Designing a nanobody against a YdhG-like protein from Fluviicola

A phenylalanine on one of the target's helices marks this site, with an aspartate just before it and a loop carrying a proline and a glutamate just after. The target is a YdhG-like domain-containing protein from Fluviicola, possibly a single domain of it, and the binder is a nanobody. None of these nanobodies has been made or assayed, and every structure and binding effect is a prediction.

Target sequence: MKTSDERITNYISKSADFAQPILTQLREIVHDFCPEVEEGMKWSMPFFMYHGKILCSMASFKNHCSFGFWLHSEMSDLHRLFKRSAEGGMGSLGKITSPDDLPKDDQLGAYILEAMNLIEQGTIPRELNPKFKKPLTEIPAELIALLESEPKAKVVFESLPPSHQREYIHWIAEAKREETKQRRLQQTIENLLEGKSKDWKYIR

Starting nanobody: QVQLQESGGGLVQAGGSLRLSCVASGRIYDDDIMVWFRQAPGKERKFVAAIKSERKIYAESVKGRFTISRDNAKNTVHLQMNSLKPEDTAVYYCHSISTRERKQYWGKGTQVTVSS

Structure prediction before any mutation:
Amino acid sequence: MKTSDERITNYISKSADFAQPILTQLREIVHDFCPEVEEGMKWSMPFFMYHGKILCSMASFKNHCSFGFWLHSEMSDLHRLFKRSAEGGMGSLGKITSPDDLPKDDQLGAYILEAMNLIEQGTIPRELNPKFKKPLTEIPAELIALLESEPKAKVVFESLPPSHQREYIHWIAEAKREETKQRRLQQTIENLLEGKSKDWKYIR
Amino acid sequence: QVQLQESGGGLVQAGGSLRLSCVASGRIYDDDIMVWFRQAPGKERKFVAAIKSERKIYAESVKGRFTISRDNAKNTVHLQMNSLKPEDTAVYYCHSISTRERKQYWGKGTQVTVSS
């Protein structure tokens, strides 16, 4: 029996007609190559967990779907699947508008097996590894992780003026309680998906 | 509890061939995923090949040179390695992912050394 989260089933059923077969097929491929996978929802999106770590995630948007590996920065990308997103080195398969945009099952399967192996070795994403932290910007680790899982939001964030980027970074970092931090992270992603800065109501 | 034991490693000159075997102490089913990984000295363990039912999957670096196969009646998985290169030098690990048990198992590995 496959492990199934009703929230992901509902997410798929509420997606646009074009997206439902895409998300269903992605869900099936993940279970096919990762029988231990645990399903979950994070930031209102389907996530797939392996040994307590995020393996991959998927989402639907108005005109496309996305699918991405948490450990994309550490993966070999032997079939060069990670290049369909807007500029900025995302770990997504690019914009997926039909099942034909999906890589072959064998190619995606190899990526799933590689990601599982990296998780078992204790690998963490380069962006979250203190050893490889970017020298110019102290972006909160949770924000880095969230942006890597959300290619559309990442593109918007990277297109913001540096001052607007710092507003989000500071706002999240100022949270004294974890509950407040999680609310601010969620709000940040929602704003970015709508093309807004932290103080969006004051921006022309 | 499944135990996996690799054999068939050794020293071989570049261009040569080796055949690795992995014997499981328990039954291997068609829907199980059998995988070969390798770990070169000082490096992380890397994917080499996998088999699930009739689907065979290879890392690009070994495609066309290595062949994975499975004999479920003998609970055995093989890796035929041809046209070996010094960069193939590694400890090769057998890995089993049981769909029915929702569990995974690792072998102890077998050393392959390819001399130039």

Numbering runs sequentially along each chain and follows no antibody scheme. Each round mutates the template, the best design so far, and is compared with it.

At the start, the nanobody's Ile33 (CDR1) lies against target Phe33 and Leu113. In CDR2, Ile57 meets target Phe33 and Asp106, while Lys52 and Arg55 form salt bridges with target Asp32. In CDR3, Ile97 rests on target Pro35, and Gln104 hydrogen-bonds to target Tyr50 and Glu120. Framework residues cover the target helix running from Ala110 to Gln121.

Round 1, Ile33→Leu/Lys52→Arg/Ile57→Phe, is predicted to bind far worse. All three positions face target Asp32 or Phe33, and the variant cannot be placed on the target with confidence. A reshaped side chain beside two larger ones may crowd this patch, though the effects cannot be separated.

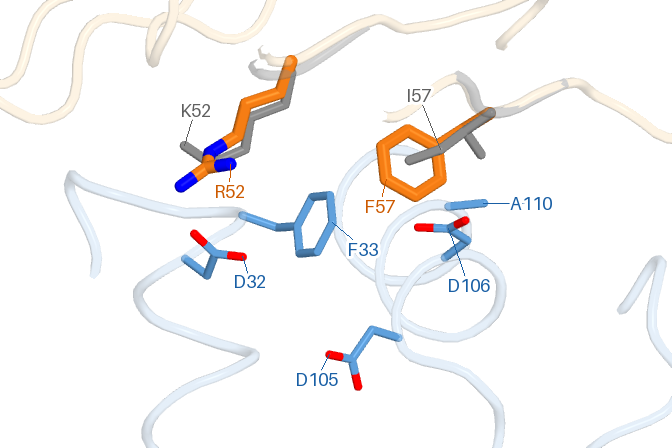
Ile57→Phe and Lys52→Arg, laid onto the template's pose near target Asp32, Phe33 and Asp106, with old side chains in gray, new ones in orange and target residues in blue. The close-ups each come from a single predicted structure, whose polar contacts are dashed; the text goes by what most predictions agree on, which may be fewer bonds.

Round 2 tries Ile57→Met alone, and predicted binding is much weaker. A longer, flexible chain replaces the branched one against target Phe33 and Asp106. No reliable pose emerges to show why this template takes it badly.

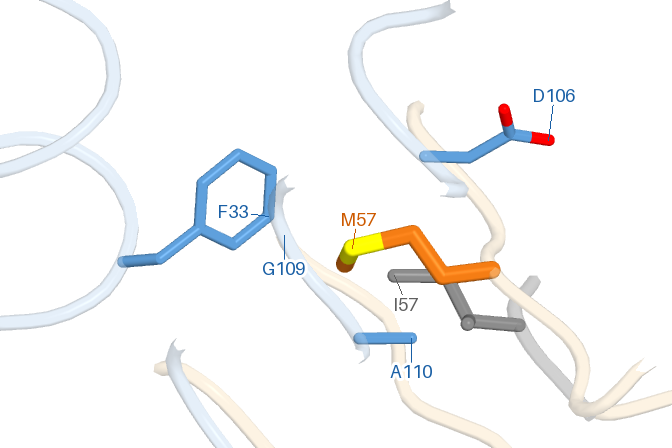
Ile57→Met beside target Phe33, Asp106 and Ala110.

With Ile33→Val in round 3, predicted affinity decreases sharply. Valine offers target Phe33 and Leu113 one carbon fewer, but the modelled complex is too uncertain to tie the loss to that. The starting design remains the template.

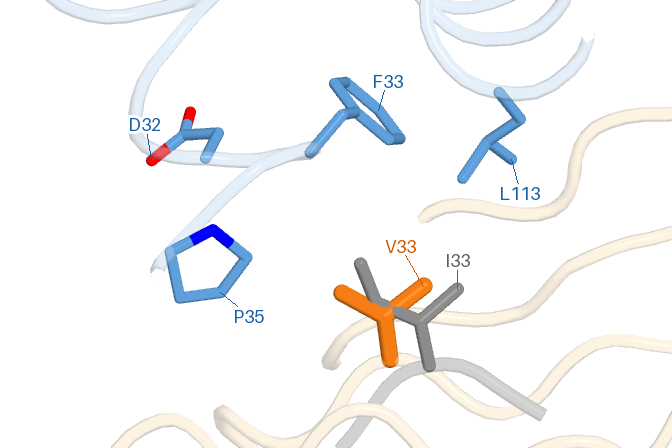
Ile33→Val near target Phe33 and Leu113.

Round 4, Ile33→Val/Glu54→Gly/Gln104→Ser, ranks better and becomes the template. The nanobody's Val33 keeps the contacts with target Phe33 and Leu113, and position 54 in CDR2 has no lasting contact before or after. Ser104 gives up target Tyr50 and Glu120 and hydrogen-bonds to target Glu36 through side chain and backbone. The gain comes even though Lys52 and Arg55 lose their salt bridges to target Asp32.

Since valine alone ranked far worse, its companions evidently change the picture. Glycine may let CDR2 relax while removing a negative charge near an acidic surface, and serine may let CDR3 settle differently. Neither is tested alone.

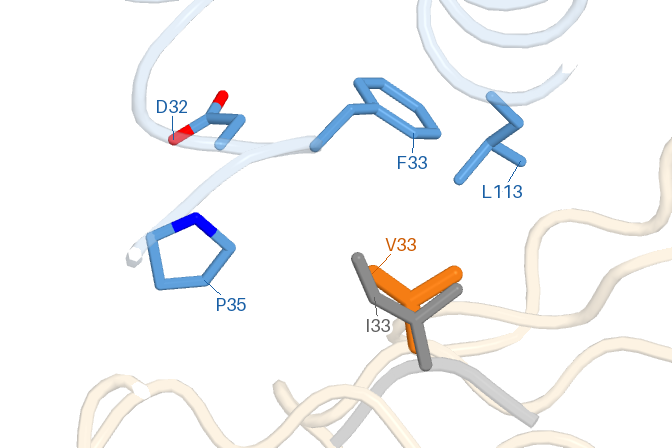
Ile33→Val with target Asp32, Phe33, Pro35 and Leu113.

Ile97→Phe, in round 5, is predicted to bind much worse. Isoleucine sits directly on target Pro35, and with phenylalanine there is no dependable pose. Aromatic rings often stack well on proline, but this space is probably too tight for one.

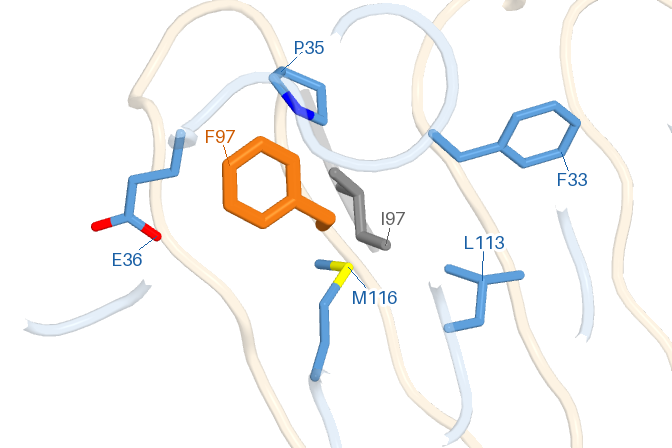
Ile97→Phe near target Phe33, Pro35 and Met116.

Round 6 combines Ile57→Lys/Arg102→Lys/Ser104→Arg, and predicted binding is far weaker, with the nanobody's placement unresolved. Lys57 brings a charge where isoleucine lay against target Phe33, Asp106 and Ala110. Lys102 may not reproduce arginine's contact with target Thr3 or its hydrogen bond to the Pro35 backbone, and Arg104 is much bulkier than the serine at target Glu36. The nearby acids do not make this combination favorable.

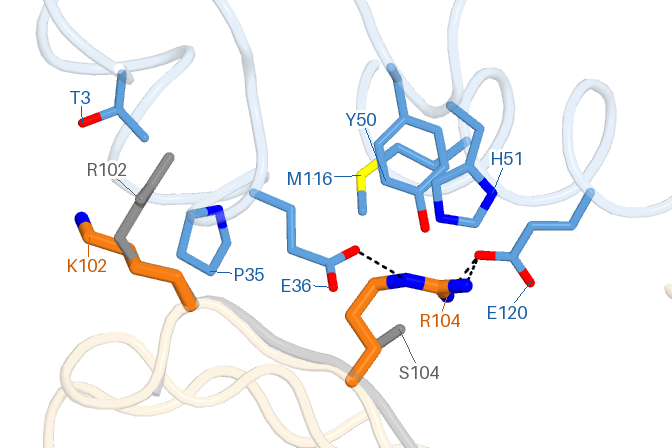
Ser104→Arg and Arg102→Lys near target Thr3, Pro35, Glu36 and Glu120.

In round 7, Ser98→Pro/Thr99→Val/Ser104→Met ranks far worse. The nanobody's residues 98 and 99 only graze target Pro35, but proline restricts the backbone and could bend CDR3 beside Ile97. Methionine also removes the hydroxyl that bonds to target Glu36. Without a credible complex, these remain possibilities.

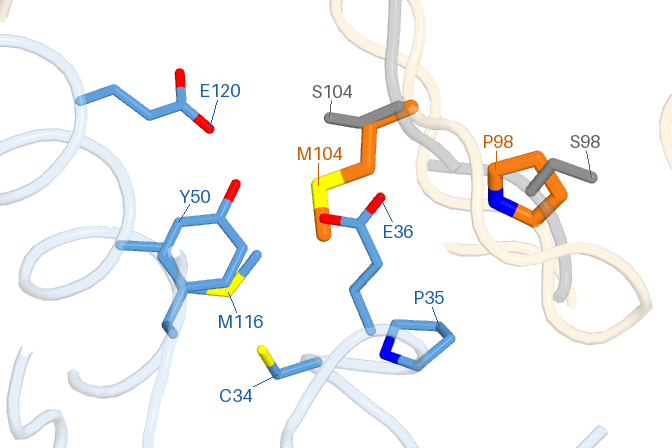
Ser104→Met and Ser98→Pro near target Pro35, Glu36 and Tyr50.

Predicted affinity drops steeply for round 8, Ala50→Pro/Ser98→Asp/Ser104→Thr, and the pose is again uncertain. The nanobody's Ala50 only brushes target Leu113, so proline may do more harm to the start of CDR2 than to any contact. Asp98 adds negative charge near target Pro35 and the acidic Glu36, while Thr104 keeps a hydroxyl but adds a branch. Any of the three could be responsible.

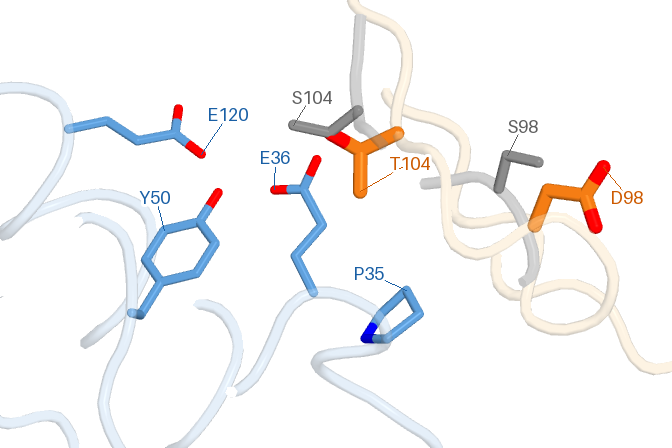
Ser104→Thr and Ser98→Asp near target Pro35 and Glu36.

Round 9 makes the single mutation Ser104→Gly, and predicted binding is about the same. The hydrogen bonds to target Glu36 disappear, leaving only a faint contact. They therefore seem to contribute little, and lost hydrogen bonding at this position is a poor explanation for the preceding drops. The template keeps serine.

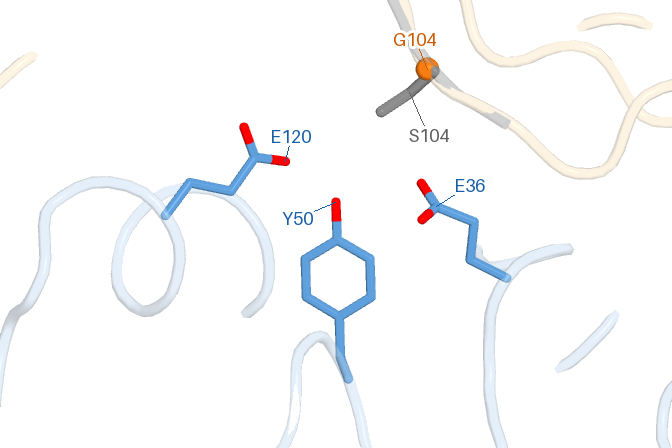
Ser104→Gly beside target Glu36, Tyr50 and Glu120.

Round 10, Arg55→Lys/Ile97→Val/Ser104→Arg, is predicted to bind far worse and yields no trustworthy pose. The template's Arg55 only skims target Phe33 and Asp105, and lysine preserves its charge. Likelier causes are valine covering less of target Pro35 or arginine crowding target Glu36, though neither is isolated.

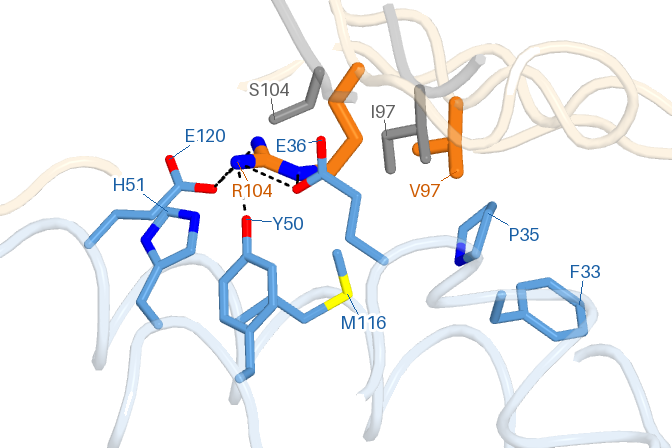
Ser104→Arg and Ile97→Val near target Pro35, Glu36 and Glu120.

Val35→Phe/Arg55→Gln/Thr99→Met, in round 11, ranks much worse. The nanobody's Val35 (CDR1) sits against target Leu113, where a ring may not fit. Gln55 removes a positive charge near target Asp105, and Met99 enlarges a residue at the edge of target Pro35. The prediction settles on no clear arrangement that could distinguish these effects.

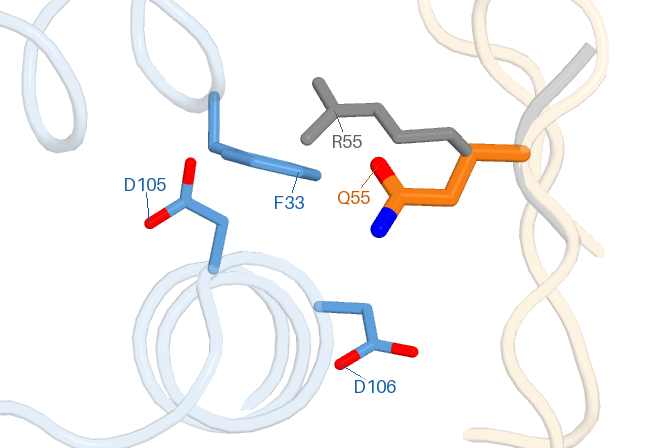
Arg55→Gln, laid onto the template's pose, near target Phe33, Asp105 and Asp106.

For round 12, Val33→Leu/Lys52→Arg/Ser104→Gln, predicted binding is far weaker and the pose is unreliable. The template's Lys52 lies along target Asp32 and Phe33 and hydrogen-bonds to the Asp32 backbone, with Val33 also on that ring. Enlarging both may crowd it, and the same leucine and arginine appeared in round 1. The return of glutamine near target Glu36 could also contribute.

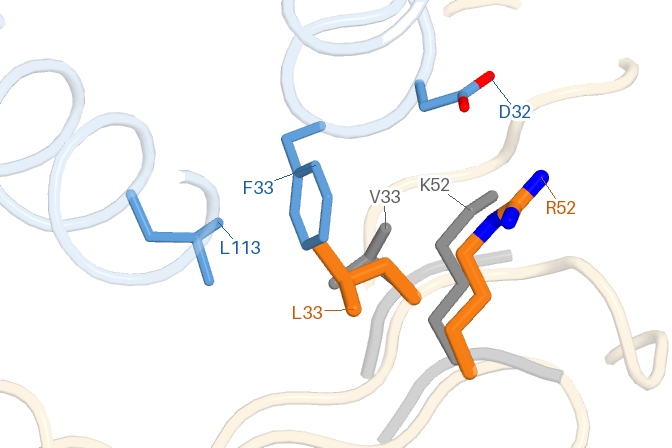
Val33→Leu and Lys52→Arg near target Asp32, Phe33 and Leu113.

Round 13 revisits Ile57→Met, and predicted affinity increases, so methionine joins the template. It keeps isoleucine's contacts with target Phe33 and Asp106, though not the one with Ala110 in this model, so the contacts alone do not explain the gain. The same mutation ranked far worse in round 2, and the two backgrounds differ only by the round 4 mutations. Perhaps those allow CDR2 to sit where a flexible chain fits the ring better.

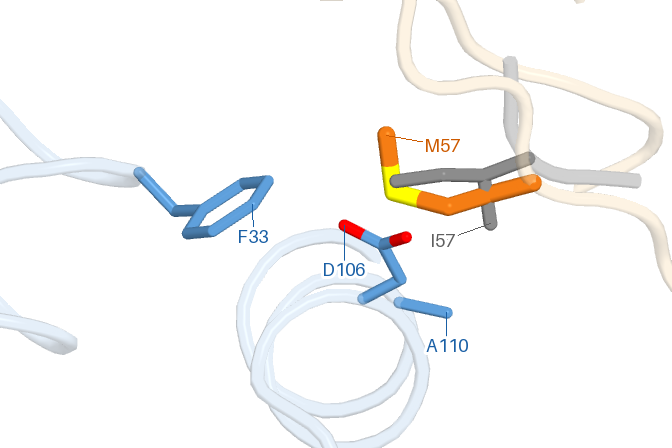
Ile57→Met against target Phe33, Asp106 and Ala110.

Thr99→Ser, in round 14, leaves the ranking essentially unchanged. Both residues make only glancing contact with target Pro35, so the lost methyl group seems to matter little. Threonine stays.

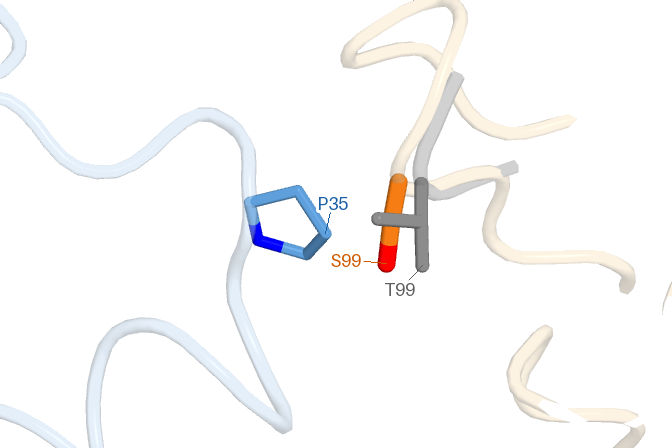
Thr99→Ser beside target Pro35.

Round 15, His95→Lys, is predicted to bind better and is carried forward. Histidine, at the base of CDR3, hardly reaches target Glu120, whereas lysine forms a salt bridge with it. A longer side chain with a dependable positive charge suits this acid, and the new pairing is the likely source of the gain.

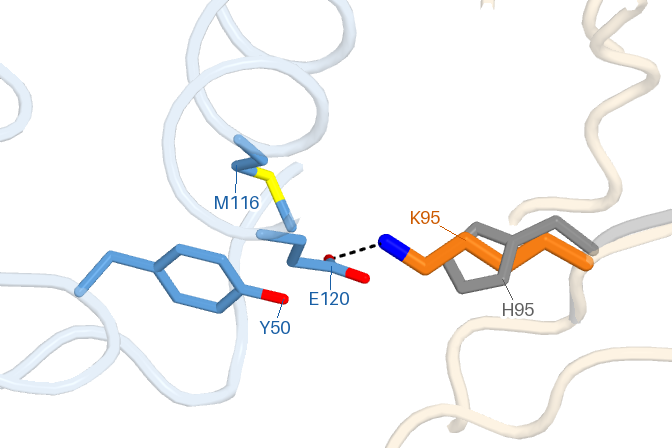
His95→Lys near target Tyr50, Met116 and Glu120.

The best design carries Ile33→Val/Glu54→Gly/Ile57→Met/His95→Lys/Gln104→Ser. It ranks far better than the start and has a confidently modelled interface, in which Met57 also reaches target Ala110 and Arg55 forms a salt bridge with target Asp105.

Final nanobody: QVQLQESGGGLVQAGGSLRLSCVASGRIYDDDVMVWFRQAPGKERKFVAAIKSGRKMYAESVKGRFTISRDNAKNTVHLQMNSLKPEDTAVYYCKSISTRERKSYWGKGTQVTVSS

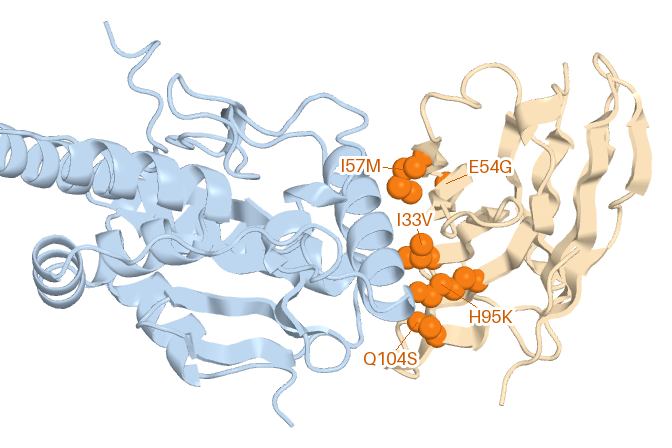
The whole final complex, with the target in pale blue, the nanobody in pale orange and side chains that differ from the start as orange spheres.

The predictions favor closely fitted aliphatic side chains over target Phe33, Pro35 and Leu113: the nanobody's Val33, Val35, Met57 and Ile97. Val33 and Met57 depend on their background, since each ranks far worse alone in the starting design. Around this core they favor Lys95 opposite target Glu120, and the best design retains Lys52 at target Asp32, Arg55 at Asp105 and Arg102 at Thr3 and Pro35. Its framework, never varied, sets Phe37 and Arg45 against target Asn117, Phe47 against Leu78 and Ala110, and Trp106 against Glu120. Nanobody position 104 accepts serine or glycine, and position 99 threonine or serine.

The clearest thing to avoid is phenylalanine at nanobody position 97. Leucine at 33 with arginine at 52, phenylalanine at 35, proline at 50 or 98, and residues larger than serine at 104 also warrant caution, though they are predicted to weaken binding only in combinations that leave the individual cause open.